The target was the DNA sulfur modification protein DndE from Pseudomonadota.

Target sequence: MNTTLQTIDSIKLSEKQKQQLVRLKSKTGIENWNVLCRWALCMSLAEDSIPPVEEIPSDSNVEMSWKVFAGEYADVYLAVLREAYQKQSAHLEGVHFGDFLKLHLNRGISFSLSFPSYKCKGL

Starting antibody Fv, with heavy (HC) and light (LC) chains each numbered sequentially: VH: QITLKESGPTLVKPTQTLTLTCTFSGFSKKLLAAFVSWIRQPPGKALEWLASILPENIEIYNPSLKSRLTVTKDTSKNQVVLTMTNMDPVDTATYYCARYYRGAFDYWGQGTLVTVSS VL: DIQMTQSPSSLSTSVGDRVTITCRASQDIDSELAWYQQKPGKAPKLLIYDASTLASGVASRFSGSGSGTDFTFTISSLQPEDVATYFCQQNYDFPLTFGQGTKLEIK

Structure prediction before any mutation:
Amino acid sequence: MNTTLQTIDSIKLSEKQKQQLVRLKSKTGIENWNVLCRWALCMSLAEDSIPPVEEIPSDSNVEMSWKVFAGEYADVYLAVLREAYQKQSAHLEGVHFGDFLKLHLNRGISFSLSFPSYKCKGL
Amino acid sequence: QITLKESGPTLVKPTQTLTLTCTFSGFSKKLLAAFVSWIRQPPGKALEWLASILPENIEIYNPSLKSRLTVTKDTSKNQVVLTMTNMDPVDTATYYCARYYRGAFDYWGQGTLVTVSS
Amino acid sequence: DIQMTQSPSSLSTSVGDRVTITCRASQDIDSELAWYQQKPGKAPKLLIYDASTLASGVASRFSGSGSGTDFTFTISSLQPEDVATYFCQQNYDFPLTFGQGTKLEIK
């Protein structure tokens, strides 16, 4: 029996999360789903508290592979996720690594809605 | 615990370029994701936001100062660097770096006073 | 740009008194407003975000309210350590802008 590294194949958003990110696209002028999702994930991971355990549907038409989600710094994002999971998993019974990502992404999308609007084009 | 510290010159002559460095302590991997801003305060006056650098190195500048400002991030050194060209005595202020998180600036450096005079 | 106007510019009152400071935005900013405390020679300290949410570790005598354009910051019972300048800040649009501050003193 070999130890298997924790991995993520794909991420599929809920319809609620999709609508929240559409609002964030409008505020920021950033059109790429993966960039917005990475910001959201990082905002939640910056919080020491554990996200509330909840069921998060995968009922939208927005889905991306881990490679697309994580972009150029995929190894960094995966390492940060694994480290946070090791520290937090004792308090998240029955939550495996893929669900851990979903909880943080969900909380992070909610946090990111406080991001200010841009007025200047040319970013 | 996250801490921020500003460093750079405290005296600058008119027309010179100011370079300030914000160094984060207590985290190394999280700066990639940090939303860091430079904010200044002239003596006895209101705070003025200058620039922000966001995750993915997205840069946002105060439009009134955009031609004079550059902000960059060096994740290997846990540093954010502000460059401000063509300094003038009216730019005399305490310069802060601060982290923006969830609708506010929750961590601030102690600030550094920069005086611009002949 | 969204301008933030505070009232009053200074205030002198007694320990135990209720203190009220107002902040007006030049346009509707929903509830995208923070309050900071700044003591002389120190960096600002976050007290309140989202107009009414206390930051972690902030005493319960501090509160905030309002939405749209009119916002209120309250100290329910002034303490000696509350002598400081207080600023509001909007985070609705870039550029981020601050009120000019209210200097609070004890009689």

Every structure and binding outcome here came from prediction, and none was measured.

## Candidate 1: LC F94->P

LC F94->P, in CDR-L3, sent computed binding sharply down from the starting design. The phenylalanine had rested against target F115, P116 and Y118 while its backbone hydrogen bonded to that of target S117. The mutant could not be placed reliably. Proline lacks both an aromatic ring and a backbone NH, so it may have disrupted packing and backbone pairing together.

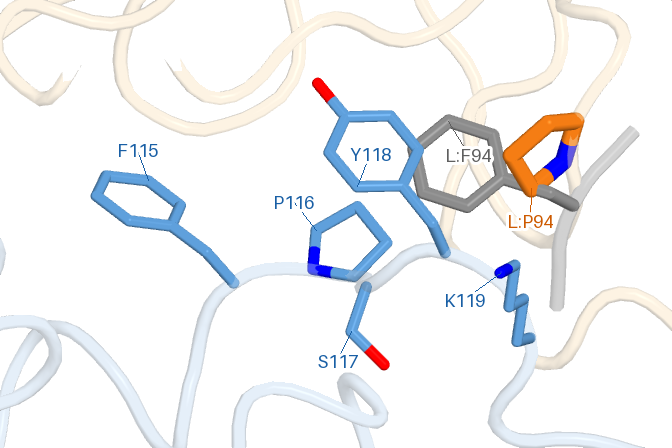
LC F94->P beside target F115, P116, S117 and Y118, with the old side chain gray, the new one orange and target residues blue. Only one of the repeated predictions is pictured each time, with dashes for its possible hydrogen bonds; only those that persist from model to model count as bonds in the text.

## Candidate 2: HC L54->K

In CDR-H2, HC L54->K was predicted to weaken binding. Leucine had made a hydrophobic contact with target F115, and the lysine variant gave no dependable binding geometry. The cost of putting a charge against an aromatic surface was a plausible cause.

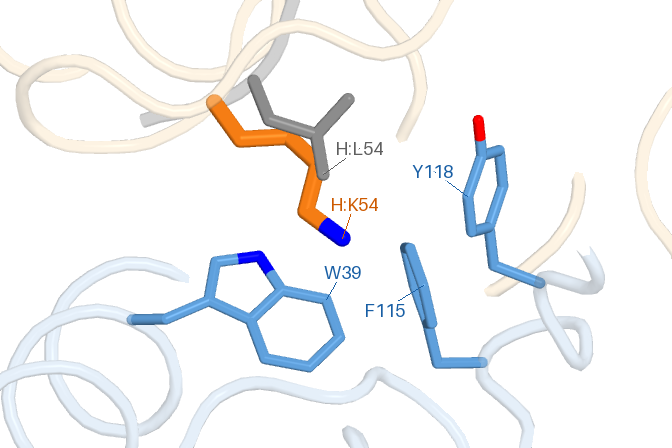
HC L54->K near target W39, F115 and Y118.

## Candidate 3: HC L32->A and LC D93->S

Pairing HC L32->A in CDR-H1 with LC D93->S in CDR-L3 left computed binding about level. The leucine had lain against target Y73, V76 and Y77, whereas alanine only grazed target C42. Serine still touched target S117, but lost the aspartate's hydrogen bond to it and the salt bridge to target K119. The contacts did not explain why these losses cost so little. The starting design remained the current lead.

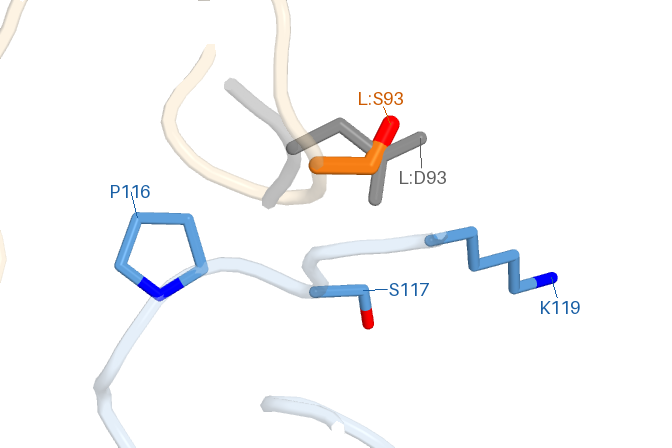
LC D93->S with target P116, S117 and K119.

## Candidate 4: HC E56->D

HC E56->D, in CDR-H2, made little difference to computed binding and was not kept. The shorter acid preserved the salt bridge to target R38 but gave up contact with target V35 and a hydrogen bond to target Y77. HC L32 also slipped off target Y73. Keeping the charge pair seemed to matter more than glutamate's reach.

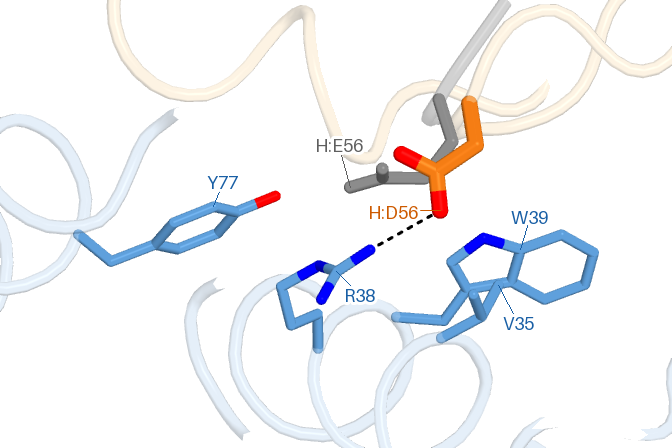
HC E56->D among target V35, R38, W39 and Y77.

## Candidate 5: HC Y101->H

With HC Y101->H in CDR-H3, computed binding went up, and this candidate became the current lead. Tyrosine had touched target M43 and A46 and hydrogen bonded to target E47 and the M43 backbone. Histidine kept the E47 bond and settled against target A46, E47 and F111. The smaller polar ring may have fitted better beside the acid, outweighing the lost M43 interactions and a lost contact between HC L32 and target Y73.

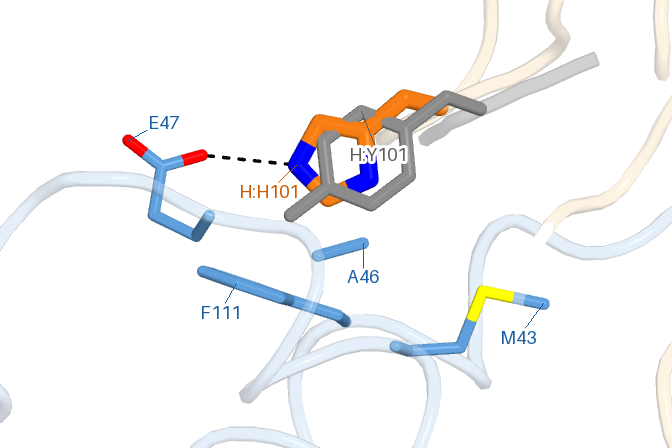
HC Y101->H beside target M43, A46, E47 and F111.

## Candidate 6: HC H101->N

At the same position, HC H101->N was predicted to weaken binding, so histidine stayed. Asparagine still hydrogen bonded to target E47 but lost the packing against target A46, E47 and F111. Since tyrosine, histidine and asparagine all made that bond, the fit of the compact ring probably set histidine apart.

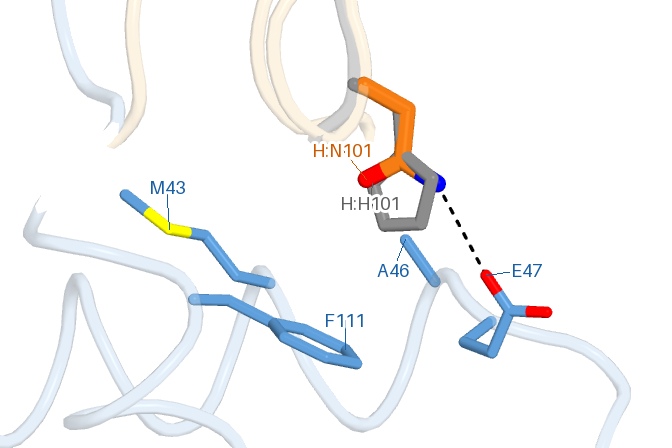
HC H101->N with target M43, A46, E47 and F111.

## Candidate 7: HC L32->I and HC L54->V

Together, HC L32->I in CDR-H1 and HC L54->V in CDR-H2 were predicted to strengthen binding, and both joined the current lead. Their partners stayed the same: target V76 for HC position 32, and target W39 and F115 for HC position 54. Elsewhere, LC D93 lost its hydrogen bond to target S117, so the contacts offered no clear reason for the gain. Beta-branched side chains might have steadied the loops, but neither mutation was tested alone.

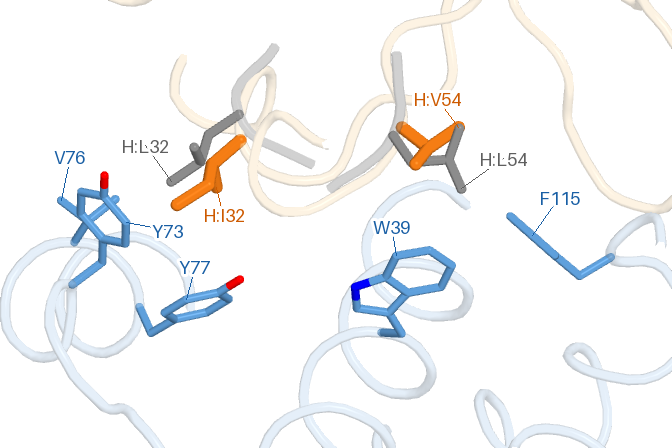
HC L32->I and HC L54->V with target W39, Y73, V76, Y77 and F115.

## Candidate 8: HC R99->L

HC R99->L, at the base of CDR-H3, drove computed binding far down. Arginine had hydrogen bonded to the backbone of target A46, while leucine found no lasting partner on the target. A salt bridge from HC R102 to target E47 and a hydrogen bond from the HC G103 backbone to target S114 appeared but did not compensate. Beyond its direct contact, arginine may have helped shape the loop.

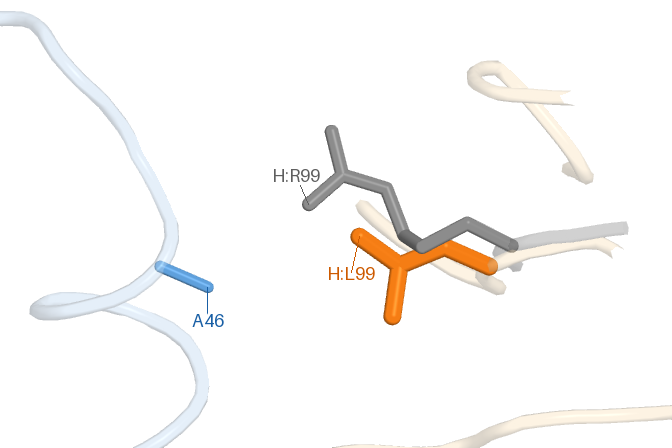
HC R99->L near target A46.

## Candidate 9: HC S28->Y

Computed binding held roughly steady after HC S28->Y in CDR-H1, and serine was retained. It had only brushed target E83 and K87, and tyrosine merely skimmed K87. This position apparently lay too far out on the rim for a larger side chain to bury useful surface.

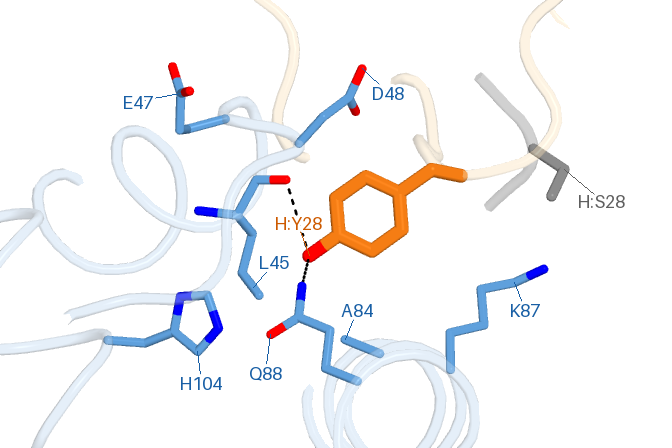
HC S28->Y near target E47, A84, K87 and Q88, with the old binder laid onto the new pose.

## Candidate 10: HC E56->G and LC D93->E

The combination of HC E56->G and LC D93->E was predicted to weaken binding greatly. Glycine lost the salt bridge to target R38 and the hydrogen bond to target Y77, leaving only a faint touch on target V35. The new LC glutamate reached target S117 and formed a salt bridge with target K119, where aspartate had been only loosely engaged.

The binder also shifted, gaining contacts such as HC I58 with target I30 but losing others, including HC V54 with target W39 and HC P55 with target C42. Removing the HC acid looked the likelier cause, although the pair could not be separated.

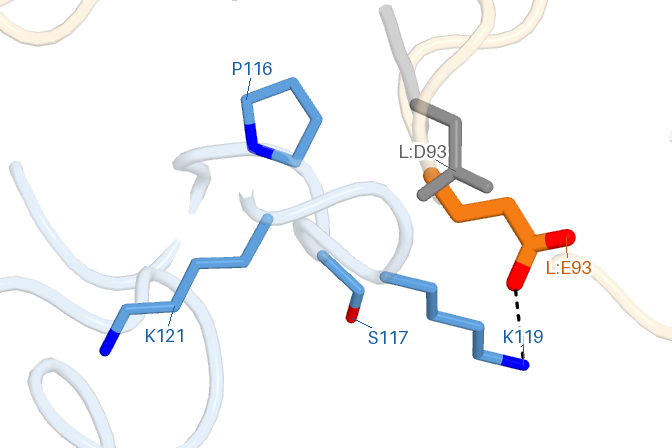
LC D93->E beside target P116, S117, K119 and K121.

## Candidate 11: HC R99->M

After HC R99->M, computed binding went down steeply. Methionine lost the hydrogen bond to the target A46 backbone and made no persistent contact of its own. HC H101 also left target F111, though HC I58 picked up target I30. Like leucine, this flexible nonpolar chain seemed unable to stand in for arginine's charged, hydrogen bonding tip.

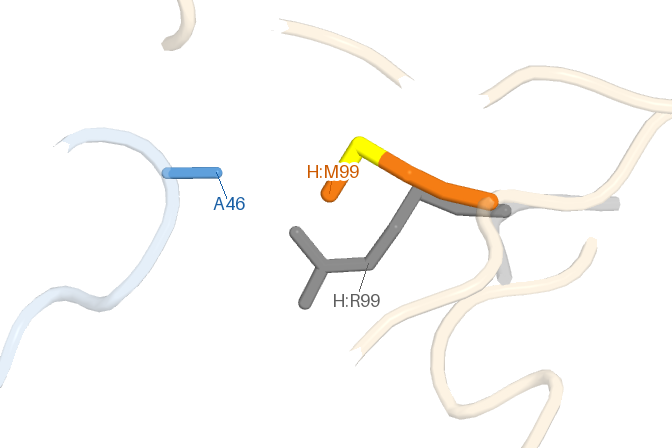
HC R99->M near target A46.

## Candidate 12: HC I32->K

HC I32->K was predicted to weaken binding severely. Isoleucine had leaned on target V76, and no trustworthy complex emerged with lysine. Alanine had been tolerated here as part of candidate 3, so a charge beside this hydrophobic patch was a more likely problem than lost packing alone.

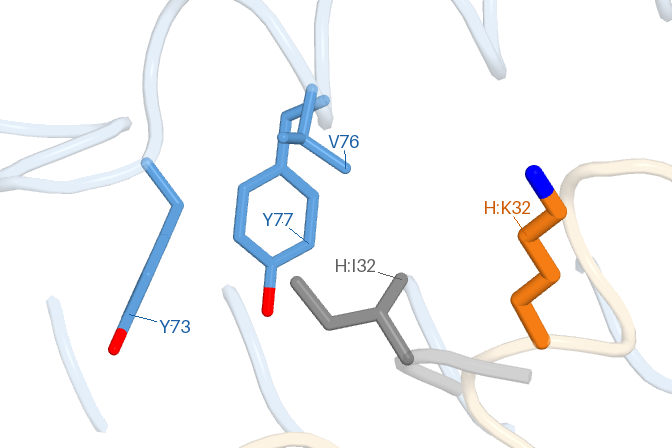
HC I32->K near target Y73, V76 and Y77, with the variant laid onto the earlier design's pose.

## Candidate 13: HC A33->L

HC A33->L, in CDR-H1, moved computed binding up and was carried into the current lead. Alanine had reached only target C42, whereas leucine spanned target C42, Y77 and V80, probably filling spare hydrophobic space between helices. HC F35 also gained target W39 and M43, and HC E56 gained target Y73.

In exchange, HC V54 left target F115, and HC R99 and Y100 lost their hydrogen bonds to the backbone at target A46 and S114, respectively. This suggested that the A46 bond alone did not account for the value of HC R99.

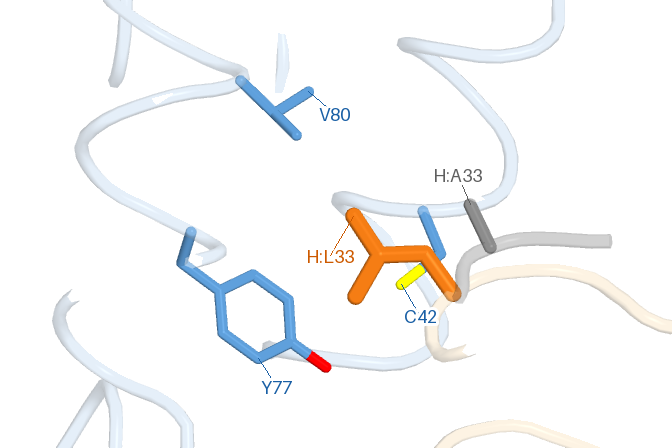
HC A33->L among target C42, Y77 and V80.

## Candidate 14: HC F35->V

Computed binding went down with HC F35->V in CDR-H1. The ring had covered target W39, M43 and F115, but valine scarcely reached F115. Nearby, HC L33 traded target Y77 for L45, and HC I32 and E56 lost target Y73. A small branched side chain probably left a gap that gains elsewhere could not offset.

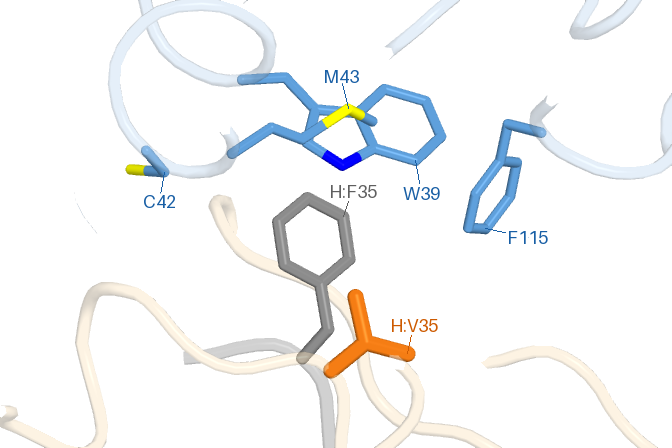
HC F35->V facing target W39, C42, M43 and F115.

## Candidate 15: HC F35->V and LC A55->Q

Combining HC F35->V with LC A55->Q in CDR-L2 was predicted to weaken binding relative to the current lead. Valine again gave up the ring's packing and only grazed target F115. Neither alanine nor glutamine at LC position 55 engaged the target consistently, and the result resembled that of the HC mutation alone.

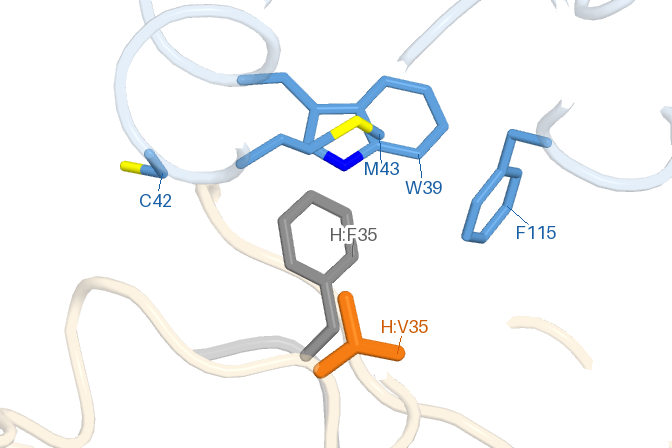
HC F35->V with target W39, C42, M43 and F115.

## Candidate 16: HC F35->V and LC F94->Y

When HC F35->V came with LC F94->Y, computed binding went far down. The valine now had no stable target contact, while tyrosine kept phenylalanine's packing against target F115, P116 and Y118 and the backbone bond with target S117. The drop exceeded that for valine alone, hinting that the added hydroxyl was unfavorable in this background, though the tyrosine's contacts did not show why.

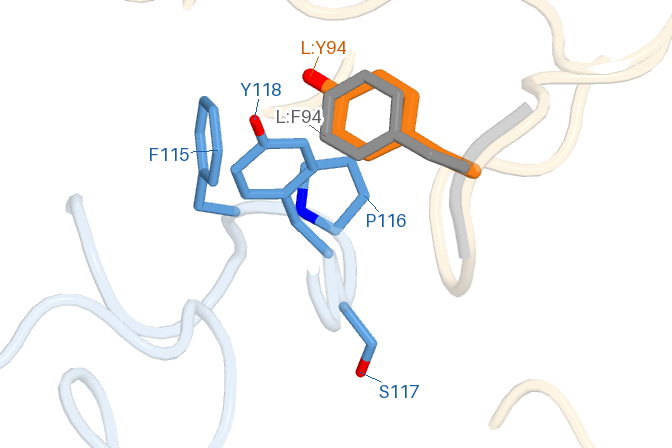
LC F94->Y beside target F115, P116, S117 and Y118.

## Candidate 17: HC K30->P

HC K30->P, in CDR-H1, left computed binding essentially unchanged and was not adopted. Proline kept lysine's contact with target V80 and added target V76. HC K29 gained target L45 and V80, and HC Y100 gained target M43. The loop evidently accommodated proline, but the extra contacts brought no predicted advantage.

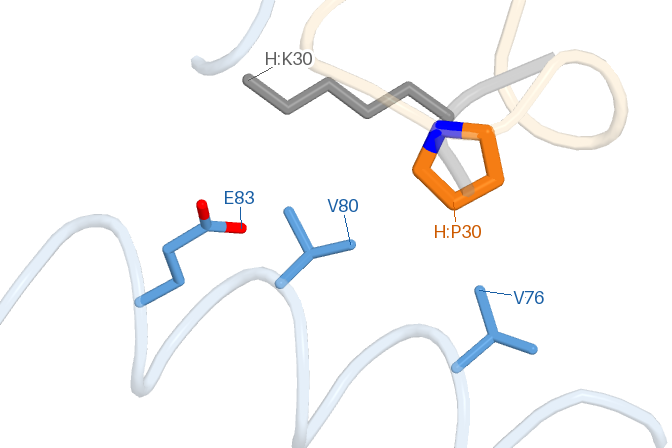
HC K30->P near target V76, V80 and E83.

## What the predictions favored

Candidate 13 was the best overall, with computed binding far above the start. It carried HC L32->I, A33->L, L54->V and Y101->H, with an unchanged LC.

Its sequence: VH: QITLKESGPTLVKPTQTLTLTCTFSGFSKKLILAFVSWIRQPPGKALEWLASIVPENIEIYNPSLKSRLTVTKDTSKNQVVLTMTNMDPVDTATYYCARYHRGAFDYWGQGTLVTVSS VL: DIQMTQSPSSLSTSVGDRVTITCRASQDIDSELAWYQQKPGKAPKLLIYDASTLASGVASRFSGSGSGTDFTFTISSLQPEDVATYFCQQNYDFPLTFGQGTKLEIK

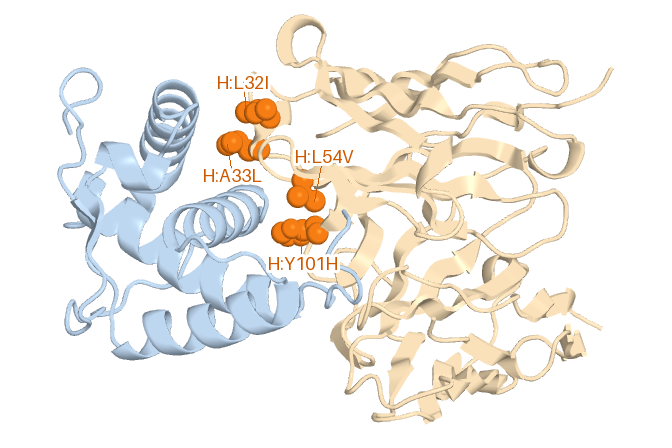
The whole final complex, with the target pale blue, the binder pale orange and side chains that differ from the start as orange spheres.

The predictions favored hydrophobic coverage of the target's helices: isoleucine at HC 32 against target Y73 and V76, leucine at HC 33 reaching target C42, Y77 and V80, phenylalanine at HC 35 bridging target W39 and M43 to loop residue F115, and valine at HC 54 beside target W39. The choices at HC 32 and 54 were supported only as a pair. Along the target loop from F115 to Y118, LC F94 supplied aromatic packing and backbone pairing.

The preferred polar residues were an acid at HC 56 facing target R38, histidine at HC 101 beside target E47, which also paired with HC R102, and arginine at HC 99, possibly for loop support. The predictions argued against lysine at HC 32 or 54, nonpolar replacements at HC 99, losing the ring at HC 35 or 101, proline at LC 94 and, less certainly, glycine at HC 56 or tyrosine at LC 94.